Student: The target is an HTH arsR-type domain-containing protein from unclassified Armatimonadota.

Target sequence: MDEVFKALGDPTRLRIVRMLAENGEVCVCKIVDELGIGQPAVSHHIGKLKQTGLLHSRREGQWIHYSLNIEAFETRPLAFLGDIVSTARQHVGKVSAACCE

Starting antibody Fv, numbered sequentially along each chain: VH: EVQLVESGGGLVKPGGSLKLSCAASGFTISDYDMSWVRQTPEKRLEWVAMIFDYDSETYYPDSVKGRFTISRDNAKNTLYLQMSSLRSEDTAMYYCARYYEDYGFDYWGQGTLVTVSS VL: DIQMTQSPASQSASLGESVTITCLASQTIRDQLAWYQQKPGKSPQLLIYAADNLADGVPSRFSGSGSGTKFSFKISSLQAEDFVSYYCQQYLYFPLTFGGGTKLEIK

Folding the sequences together gives this model.
């Protein structure tokens, strides 16, 4: 789980995730155009996201297309955060132990 | 200190094969995108391969695609270039290089010479 | 593929002079351009990245400028160690491509 949050903990990678969320499947060339950084750098960031299972890829000739793995987002980071918030709401106002002296 | 030391160069006949090695020290090779760049006898620089730090993707120019394979052994902190179907135009000094985001190739080895001649 | 046309191929100059080297890209590469220095018998060394940013430890007499398709590299107040070879390189798209090089010679 920490590897997923490390992968998402980068401004460039968050821009990529948002771009894919808004546009579906996107060719690497369009990602390069939108981000204004070179293809080696884009491919580096994509690799960090793919390592965690958060993206799908599809090769078409010389180009690669990327999309979000929506199921992975739903079952992993989203589910974790949802559980944390739900659990915290159940315990609003709880104080578990007295302070140490 | 960052160091890249190439080895495995030599004389080979056309159609032959050769495997180059690049031992890295002063950094962990799996944390960086790595590449091979060659310099021809005419002093032209040519990029020949890149491997990303996650081992998931490799890229090659058309001139070597299908003949060269970049790989690495993270346990040995070593980068490789497997070359096959060598041609006289592959004669060059081969450099191992580290790619850093937005910086290009920030560290280069000293090179290993490959000569393809009958 | 993006072709990089570097000029001049060679240039003579005296100590203390300034020189300018040019690279032209066959299509826009935005600012994704690097400049390298190569001393005889040595590997290339990064001088400038993103067209105009000096790499760490590079003397301020080196500078770069440009964007899109036309880029310039300037050395002010030439020192003896500067009379070596220089290359530009684009890194916007694969395949990564280099200019043909410029050899700087002392008069």

Tutor: Every structure and binding effect discussed here is inferred by computation, not observed in an experiment.

Student: What does heavy-chain Y54→Q + light-chain L92→P do?

Tutor: It is predicted to diminish binding. Heavy-chain Y54 originally rests against target G47, K48 and Q51, while light-chain L92 touches target V32 and shares a backbone hydrogen bond with target Q39. Proline might disturb that bond, but the candidate cannot be placed reliably, so the cause is uncertain.

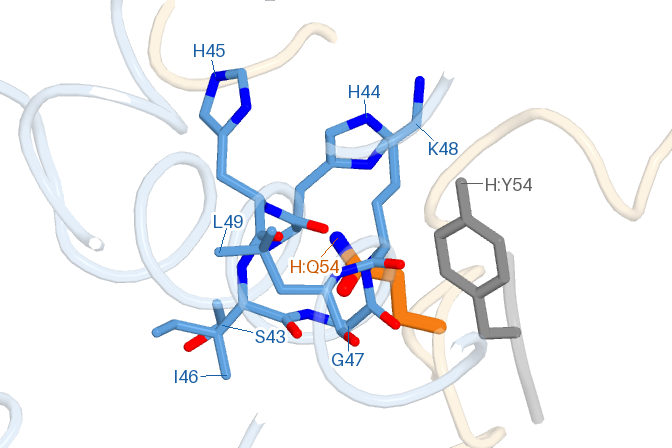
Heavy-chain Y54→Q is overlaid on the earlier pose near target H44, G47 and K48, with the old side chain gray, the new one orange and target residues blue. In every panel, a dashed line is a polar contact in that particular model; a bond that most other predictions lack is treated as absent in the text.

Student: And heavy-chain Y54→G + E101→F with light-chain R30→N + Y91→D?

Tutor: This is expected to be a weaker binder, so the starting design remains the current lead. It removes the heavy-chain Y54 ring, the heavy-chain E101 group that hydrogen-bonds to target H45, and the light-chain R30 charge that pairs with target D33. No dependable pose shows what takes their place.

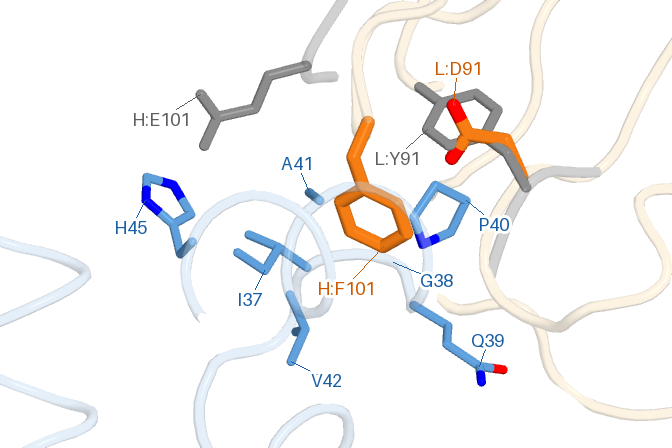
Heavy-chain E101→F + light-chain Y91→D are overlaid on the earlier pose near target G38, Q39, P40 and H45.

Student: How about heavy-chain D33→L + F52→V?

Tutor: The modelled interface improves, and this becomes the current lead. Leucine gives up a hydrogen bond to target H44 but lies against both H44 and P40. Valine only grazes target S43, where phenylalanine covers P40, S43 and H44. A nonpolar neighbor plausibly suits the target's proline ring, though the two replacements' effects cannot be separated.

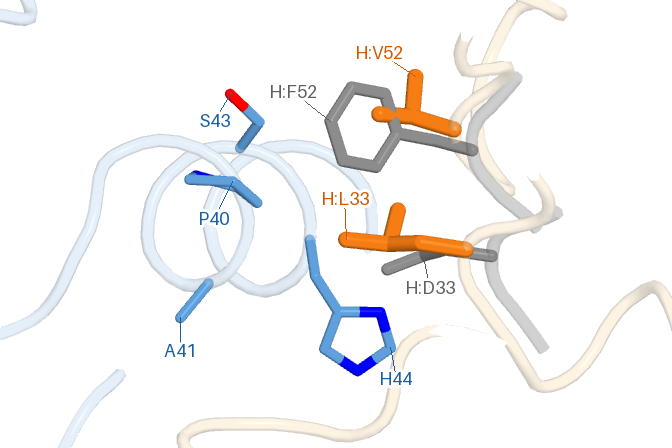
Heavy-chain D33→L + F52→V appear beside target P40, S43 and H44.

Student: What about heavy-chain D53→A?

Tutor: It is predicted to boost binding and is carried forward. Aspartate hydrogen-bonds to target H44, whereas alanine merely brushes H44 and G47. Heavy-chain D55 now meets target G47, while light-chain contacts thin around target D33 and G36. The contacts do not readily explain the gain; perhaps alanine avoids the cost of stripping water from a charge.

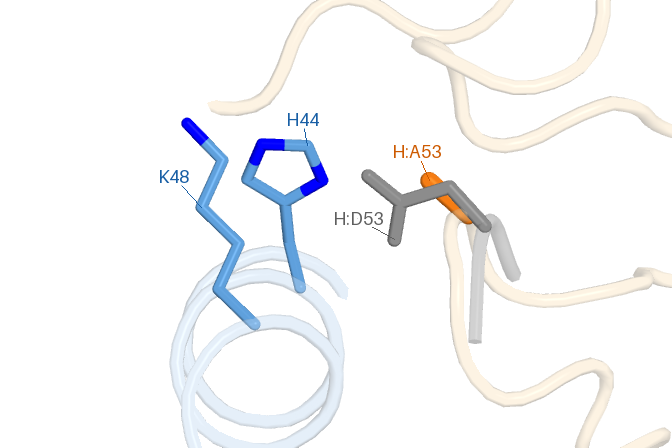
Heavy-chain D53→A is shown with target H44 and K48.

Student: What happens with heavy-chain Y59→W + Y100→N and light-chain Y91→D + Y93→L?

Tutor: The combination is predicted to be advantageous and becomes the current lead. Tryptophan extends heavy-chain position 59 from target I64 to V28 and W63 as well. Light-chain L93 keeps tyrosine's contacts with target V32, Q39 and W63, but not C29. The other two positions make little or no contact. Broader hydrophobic coverage may explain the gain, but no replacement is tested alone.

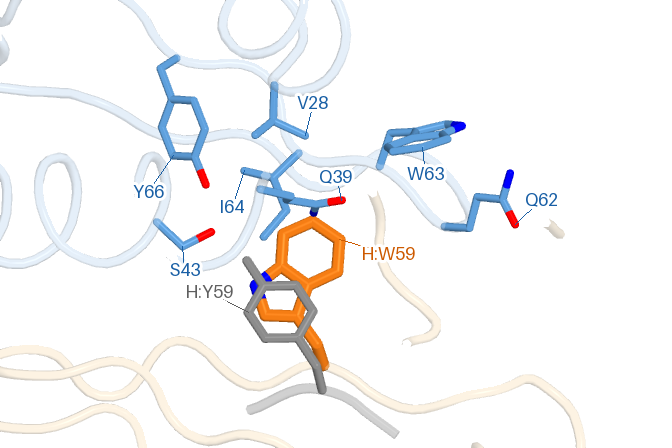
Heavy-chain Y59→W appears with target V28, W63 and I64.

Student: And heavy-chain L33→H + E101→L with light-chain L92→Y + F94→V?

Tutor: The modelled interface deteriorates sharply. Histidine adds a hydrogen bond to the target P40 backbone and tyrosine reaches target I37, but valine loses phenylalanine's contact with P40. Heavy-chain E57 also loses its salt bridge to target K50. These losses may outweigh the additions.

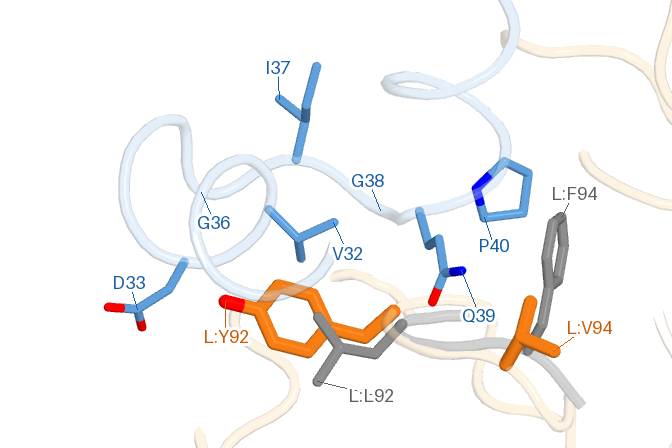
Light-chain L92→Y + F94→V are drawn with target V32, I37, Q39 and P40.

Student: What does heavy-chain Y54→F do alone?

Tutor: It is predicted to be tolerated, with essentially no change, so the current lead keeps tyrosine. Phenylalanine preserves the contacts with target H44, K48 and Q51 and adds G47. The hydroxyl therefore seems dispensable against this helix.

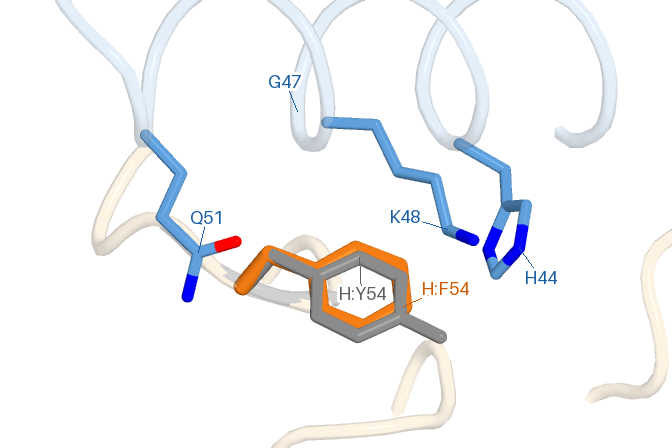
Heavy-chain Y54→F is shown beside target H44, G47, K48 and Q51.

Student: How does heavy-chain V52→T + Y54→L + D55→Q with light-chain F94→S fare?

Tutor: A far weaker binder is expected. The candidate gives up the heavy-chain D55 salt bridge to target K50, the heavy-chain Y54 ring, and the light-chain F94 ring against target Q39 and P40. Its placement is too uncertain to describe new contacts.

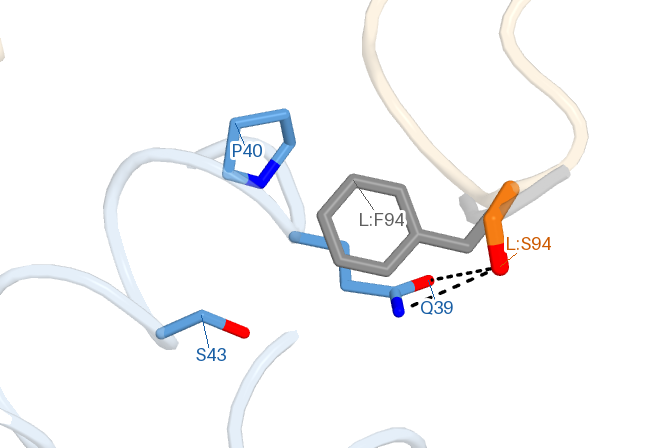
Light-chain F94→S appears with target Q39, P40 and S43.

Student: And heavy-chain T58→Q + W59→Q?

Tutor: This pair is predicted to diminish binding. Heavy-chain position 58 keeps its backbone hydrogen bond to target R59. Glutamine at heavy-chain 59, however, only skims target R59 and I64, where tryptophan covers V28, W63 and I64. A smaller polar side chain probably serves that hydrophobic patch poorly.

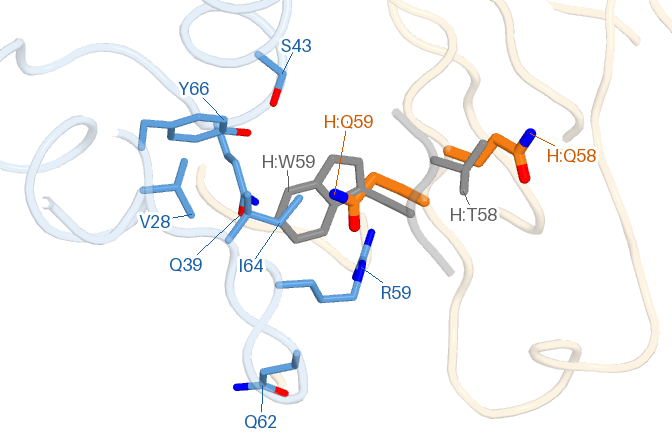
Heavy-chain T58→Q + W59→Q are shown with target V28, R59 and I64.

Student: What about heavy-chain E57→F + T58→L with light-chain L92→N + F94→I?

Tutor: It is predicted to be severely damaging. Phenylalanine still touches target I64 but cannot reproduce glutamate's salt bridge to K50 or hydrogen bond to Y66. Heavy-chain position 58 loses its bond to target R59, and the light-chain replacements let go of target V32 and P40. Polar and nonpolar losses may both contribute.

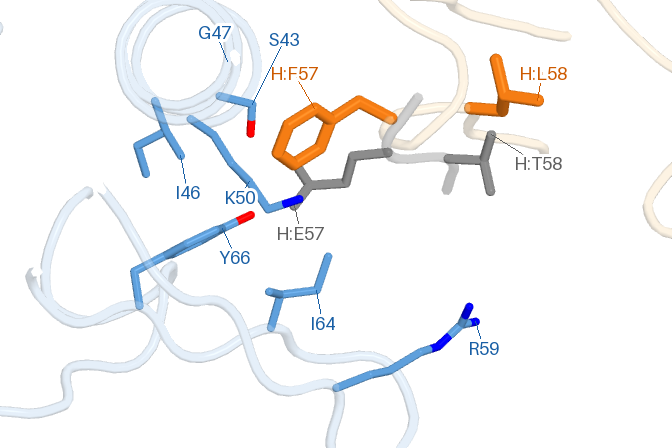
Heavy-chain E57→F + T58→L appear with target K50, R59, I64 and Y66.

Student: And heavy-chain V52→F + E57→Y + Y99→H with light-chain F94→I?

Tutor: This too is expected to be a much weaker binder. Heavy-chain positions 52 and 99 keep their target partners. The new tyrosine hydrogen-bonds to target S57 but abandons K50 and Y66, and isoleucine again misses target P40. A new salt bridge from heavy-chain E101 to target K48 apparently cannot compensate.

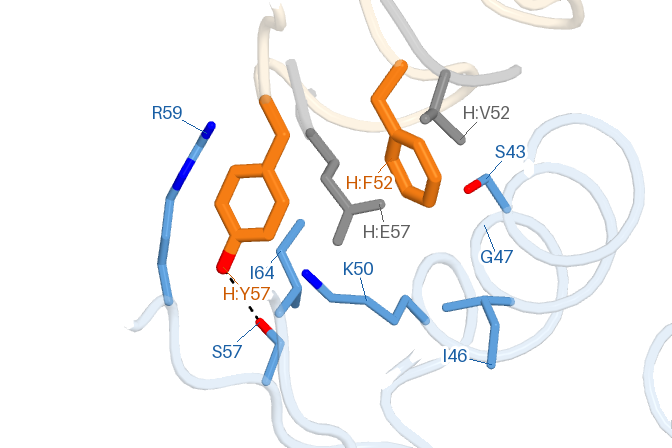
Heavy-chain V52→F + E57→Y are drawn with target S43, K50, S57 and I64.

Student: What comes of heavy-chain T58→W + light-chain R30→W?

Tutor: The modelled interface deteriorates. The heavy-chain tryptophan leans on target R59, and the light-chain one trades a hydrogen bond to the target D33 backbone for contact with V32, G36 and I37. Nearby light-chain residues lose target V32, G38 and W63, suggesting that the added bulk displaces existing contacts.

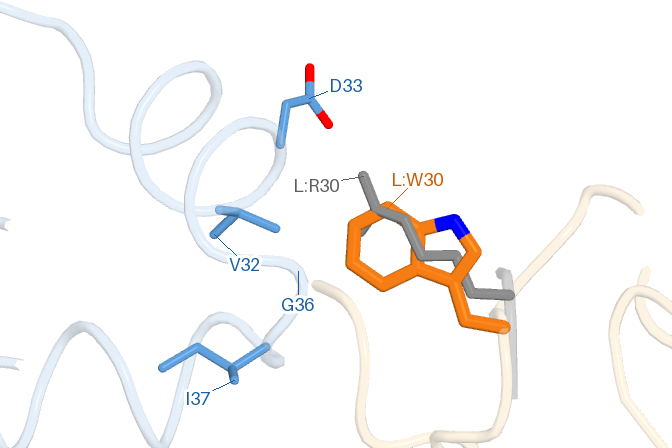
Light-chain R30→W is shown with target V32, D33, G36 and I37.

Student: How about heavy-chain Y54→M + Y99→L with light-chain F94→V + L96→F?

Tutor: These are predicted to diminish binding greatly. Methionine retains target Q51 but loses H44 and K48. Valine reaches target W63 while losing P40, which the new leucine and phenylalanine both touch. Heavy-chain K65 also approaches the like-charged target R59. Lost aromatic packing and repulsion are both plausible causes.

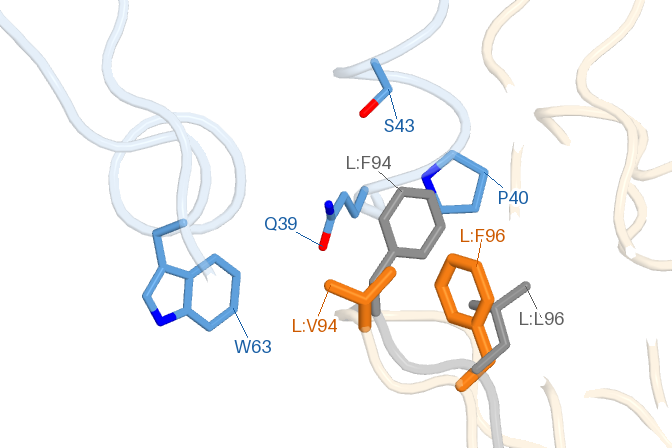
Light-chain F94→V + L96→F appear with target Q39, P40 and W63.

Student: And light-chain R30→K + L93→Q?

Tutor: A weaker binder is expected. Lysine preserves arginine's hydrogen bond to the target D33 backbone. Glutamine loses leucine's contact with target V32 and scarcely reaches Q39 and W63, making reduced nonpolar packing the likelier explanation.

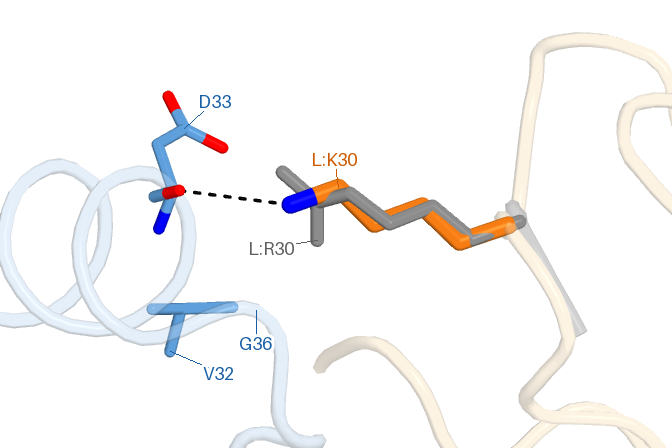
Light-chain R30→K is drawn beside target V32, D33 and G36.

Student: What does heavy-chain E57→Y + W59→D do?

Tutor: The modelled interface deteriorates badly. Tyrosine holds on to target I64 but not K50 or Y66, and aspartate finds no stable partner in place of tryptophan's hydrophobic patch. The neighboring backbone bond to target R59 also disappears, so this whole stretch of CDR-H2 seems to loosen.

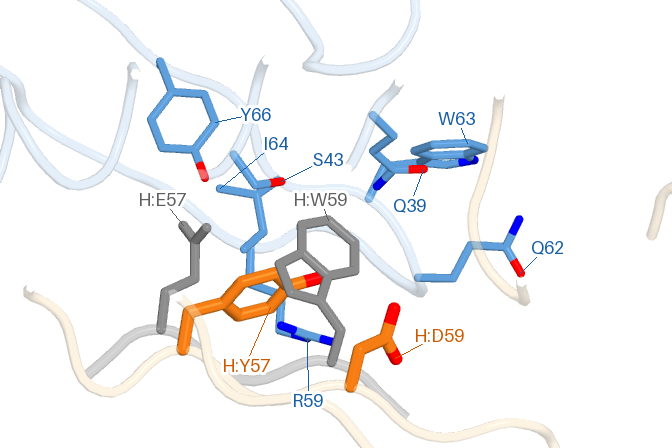
Heavy-chain E57→Y + W59→D appear with target R59, W63, I64 and Y66.

Student: And heavy-chain D31→I + D55→N with light-chain L93→I + F94→V?

Tutor: The set is predicted to be highly damaging. Heavy-chain position 31 stays peripheral, and light-chain I93 keeps leucine's partners while adding target C29. Suspicion falls more on neutral asparagine, which loses the salt bridge to target K50, and valine, which again falls short of target P40.

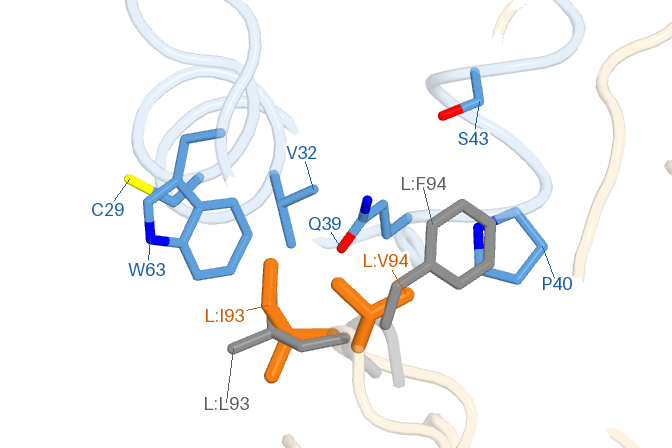
Light-chain L93→I + F94→V are shown with target C29, V32, Q39, P40 and W63.

Student: How does heavy-chain Y99→H + light-chain R30→F fare?

Tutor: It is predicted to diminish binding. Histidine still meets target P40, though with a smaller, more polar ring. Phenylalanine's side chain cannot donate arginine's hydrogen bond to the target D33 backbone and hardly contacts that residue. Either replacement could be responsible.

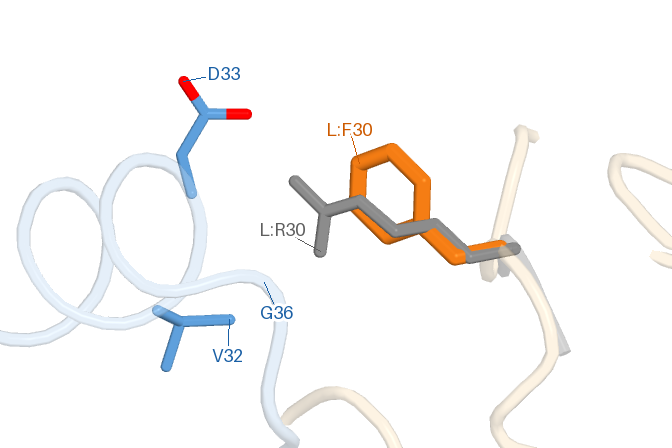
Light-chain R30→F appears beside target V32, D33 and G36.

Student: What about heavy-chain E101→D?

Tutor: Predicted binding is about unchanged, and the current lead stands. The shorter acid keeps the contacts with target A41 and H44 and adds a hydrogen bond to H44, as does the heavy-chain D31 backbone. Extra hydrogen bonds may bring little when they merely replace bonds to water.

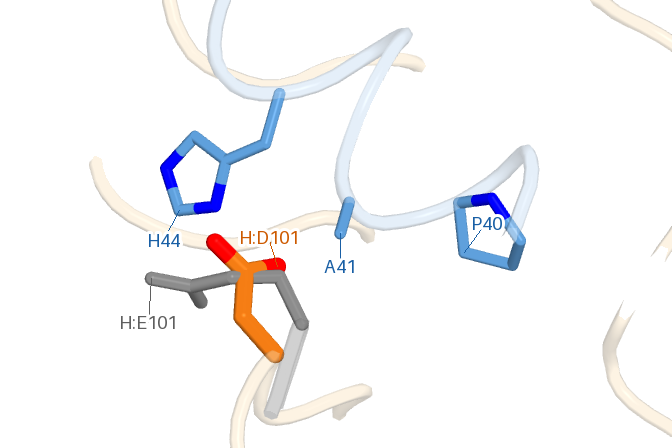
Heavy-chain E101→D is shown with target P40, A41 and H44.

Student: Which design comes out best overall?

Tutor: It carries heavy-chain D33→L + F52→V + D53→A + Y59→W + Y100→N and light-chain Y91→D + Y93→L. It is expected to be a far stronger binder than the start, with moderate confidence in its modelled interface.

Its sequence is: VH: EVQLVESGGGLVKPGGSLKLSCAASGFTISDYLMSWVRQTPEKRLEWVAMIVAYDSETWYPDSVKGRFTISRDNAKNTLYLQMSSLRSEDTAMYYCARYNEDYGFDYWGQGTLVTVSS VL: DIQMTQSPASQSASLGESVTITCLASQTIRDQLAWYQQKPGKSPQLLIYAADNLADGVPSRFSGSGSGTKFSFKISSLQAEDFVSYYCQQDLLFPLTFGGGTKLEIK

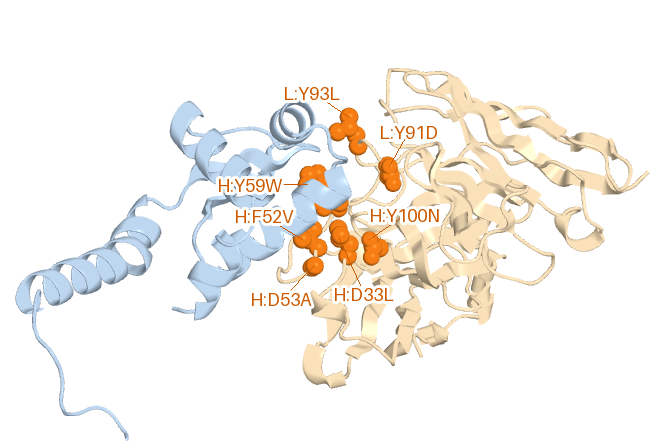
The whole final complex shows the target in pale blue, the binder in pale orange and side chains that differ from the start as orange spheres.

Student: So what does this target want from a binder?

Tutor: On the heavy chain, the predictions favor tryptophan at 59 over target V28, W63 and I64, and acids at 55 and 57 facing target K50. Along the target helix from P40 to Q51, they favor heavy-chain leucine at 33, valine at 52, alanine rather than aspartate at 53, an aromatic ring at 54, tyrosine at 99 and either acid at 101.

On the light chain, they favor leucines at 92 and 93 around target V32, backbone hydrogen bonds to target Q39, phenylalanine at 94 against target P40, and a hydrogen-bond donor at 30 for target D33.

They argue against small polar residues at heavy-chain 59, and against trading salt bridges for bulk. Every candidate replacing heavy-chain E57 or light-chain F94 is expected to bind far more weakly, although each carries other replacements too. Like most of these preferences, the case for keeping those two residues rests on combined changes.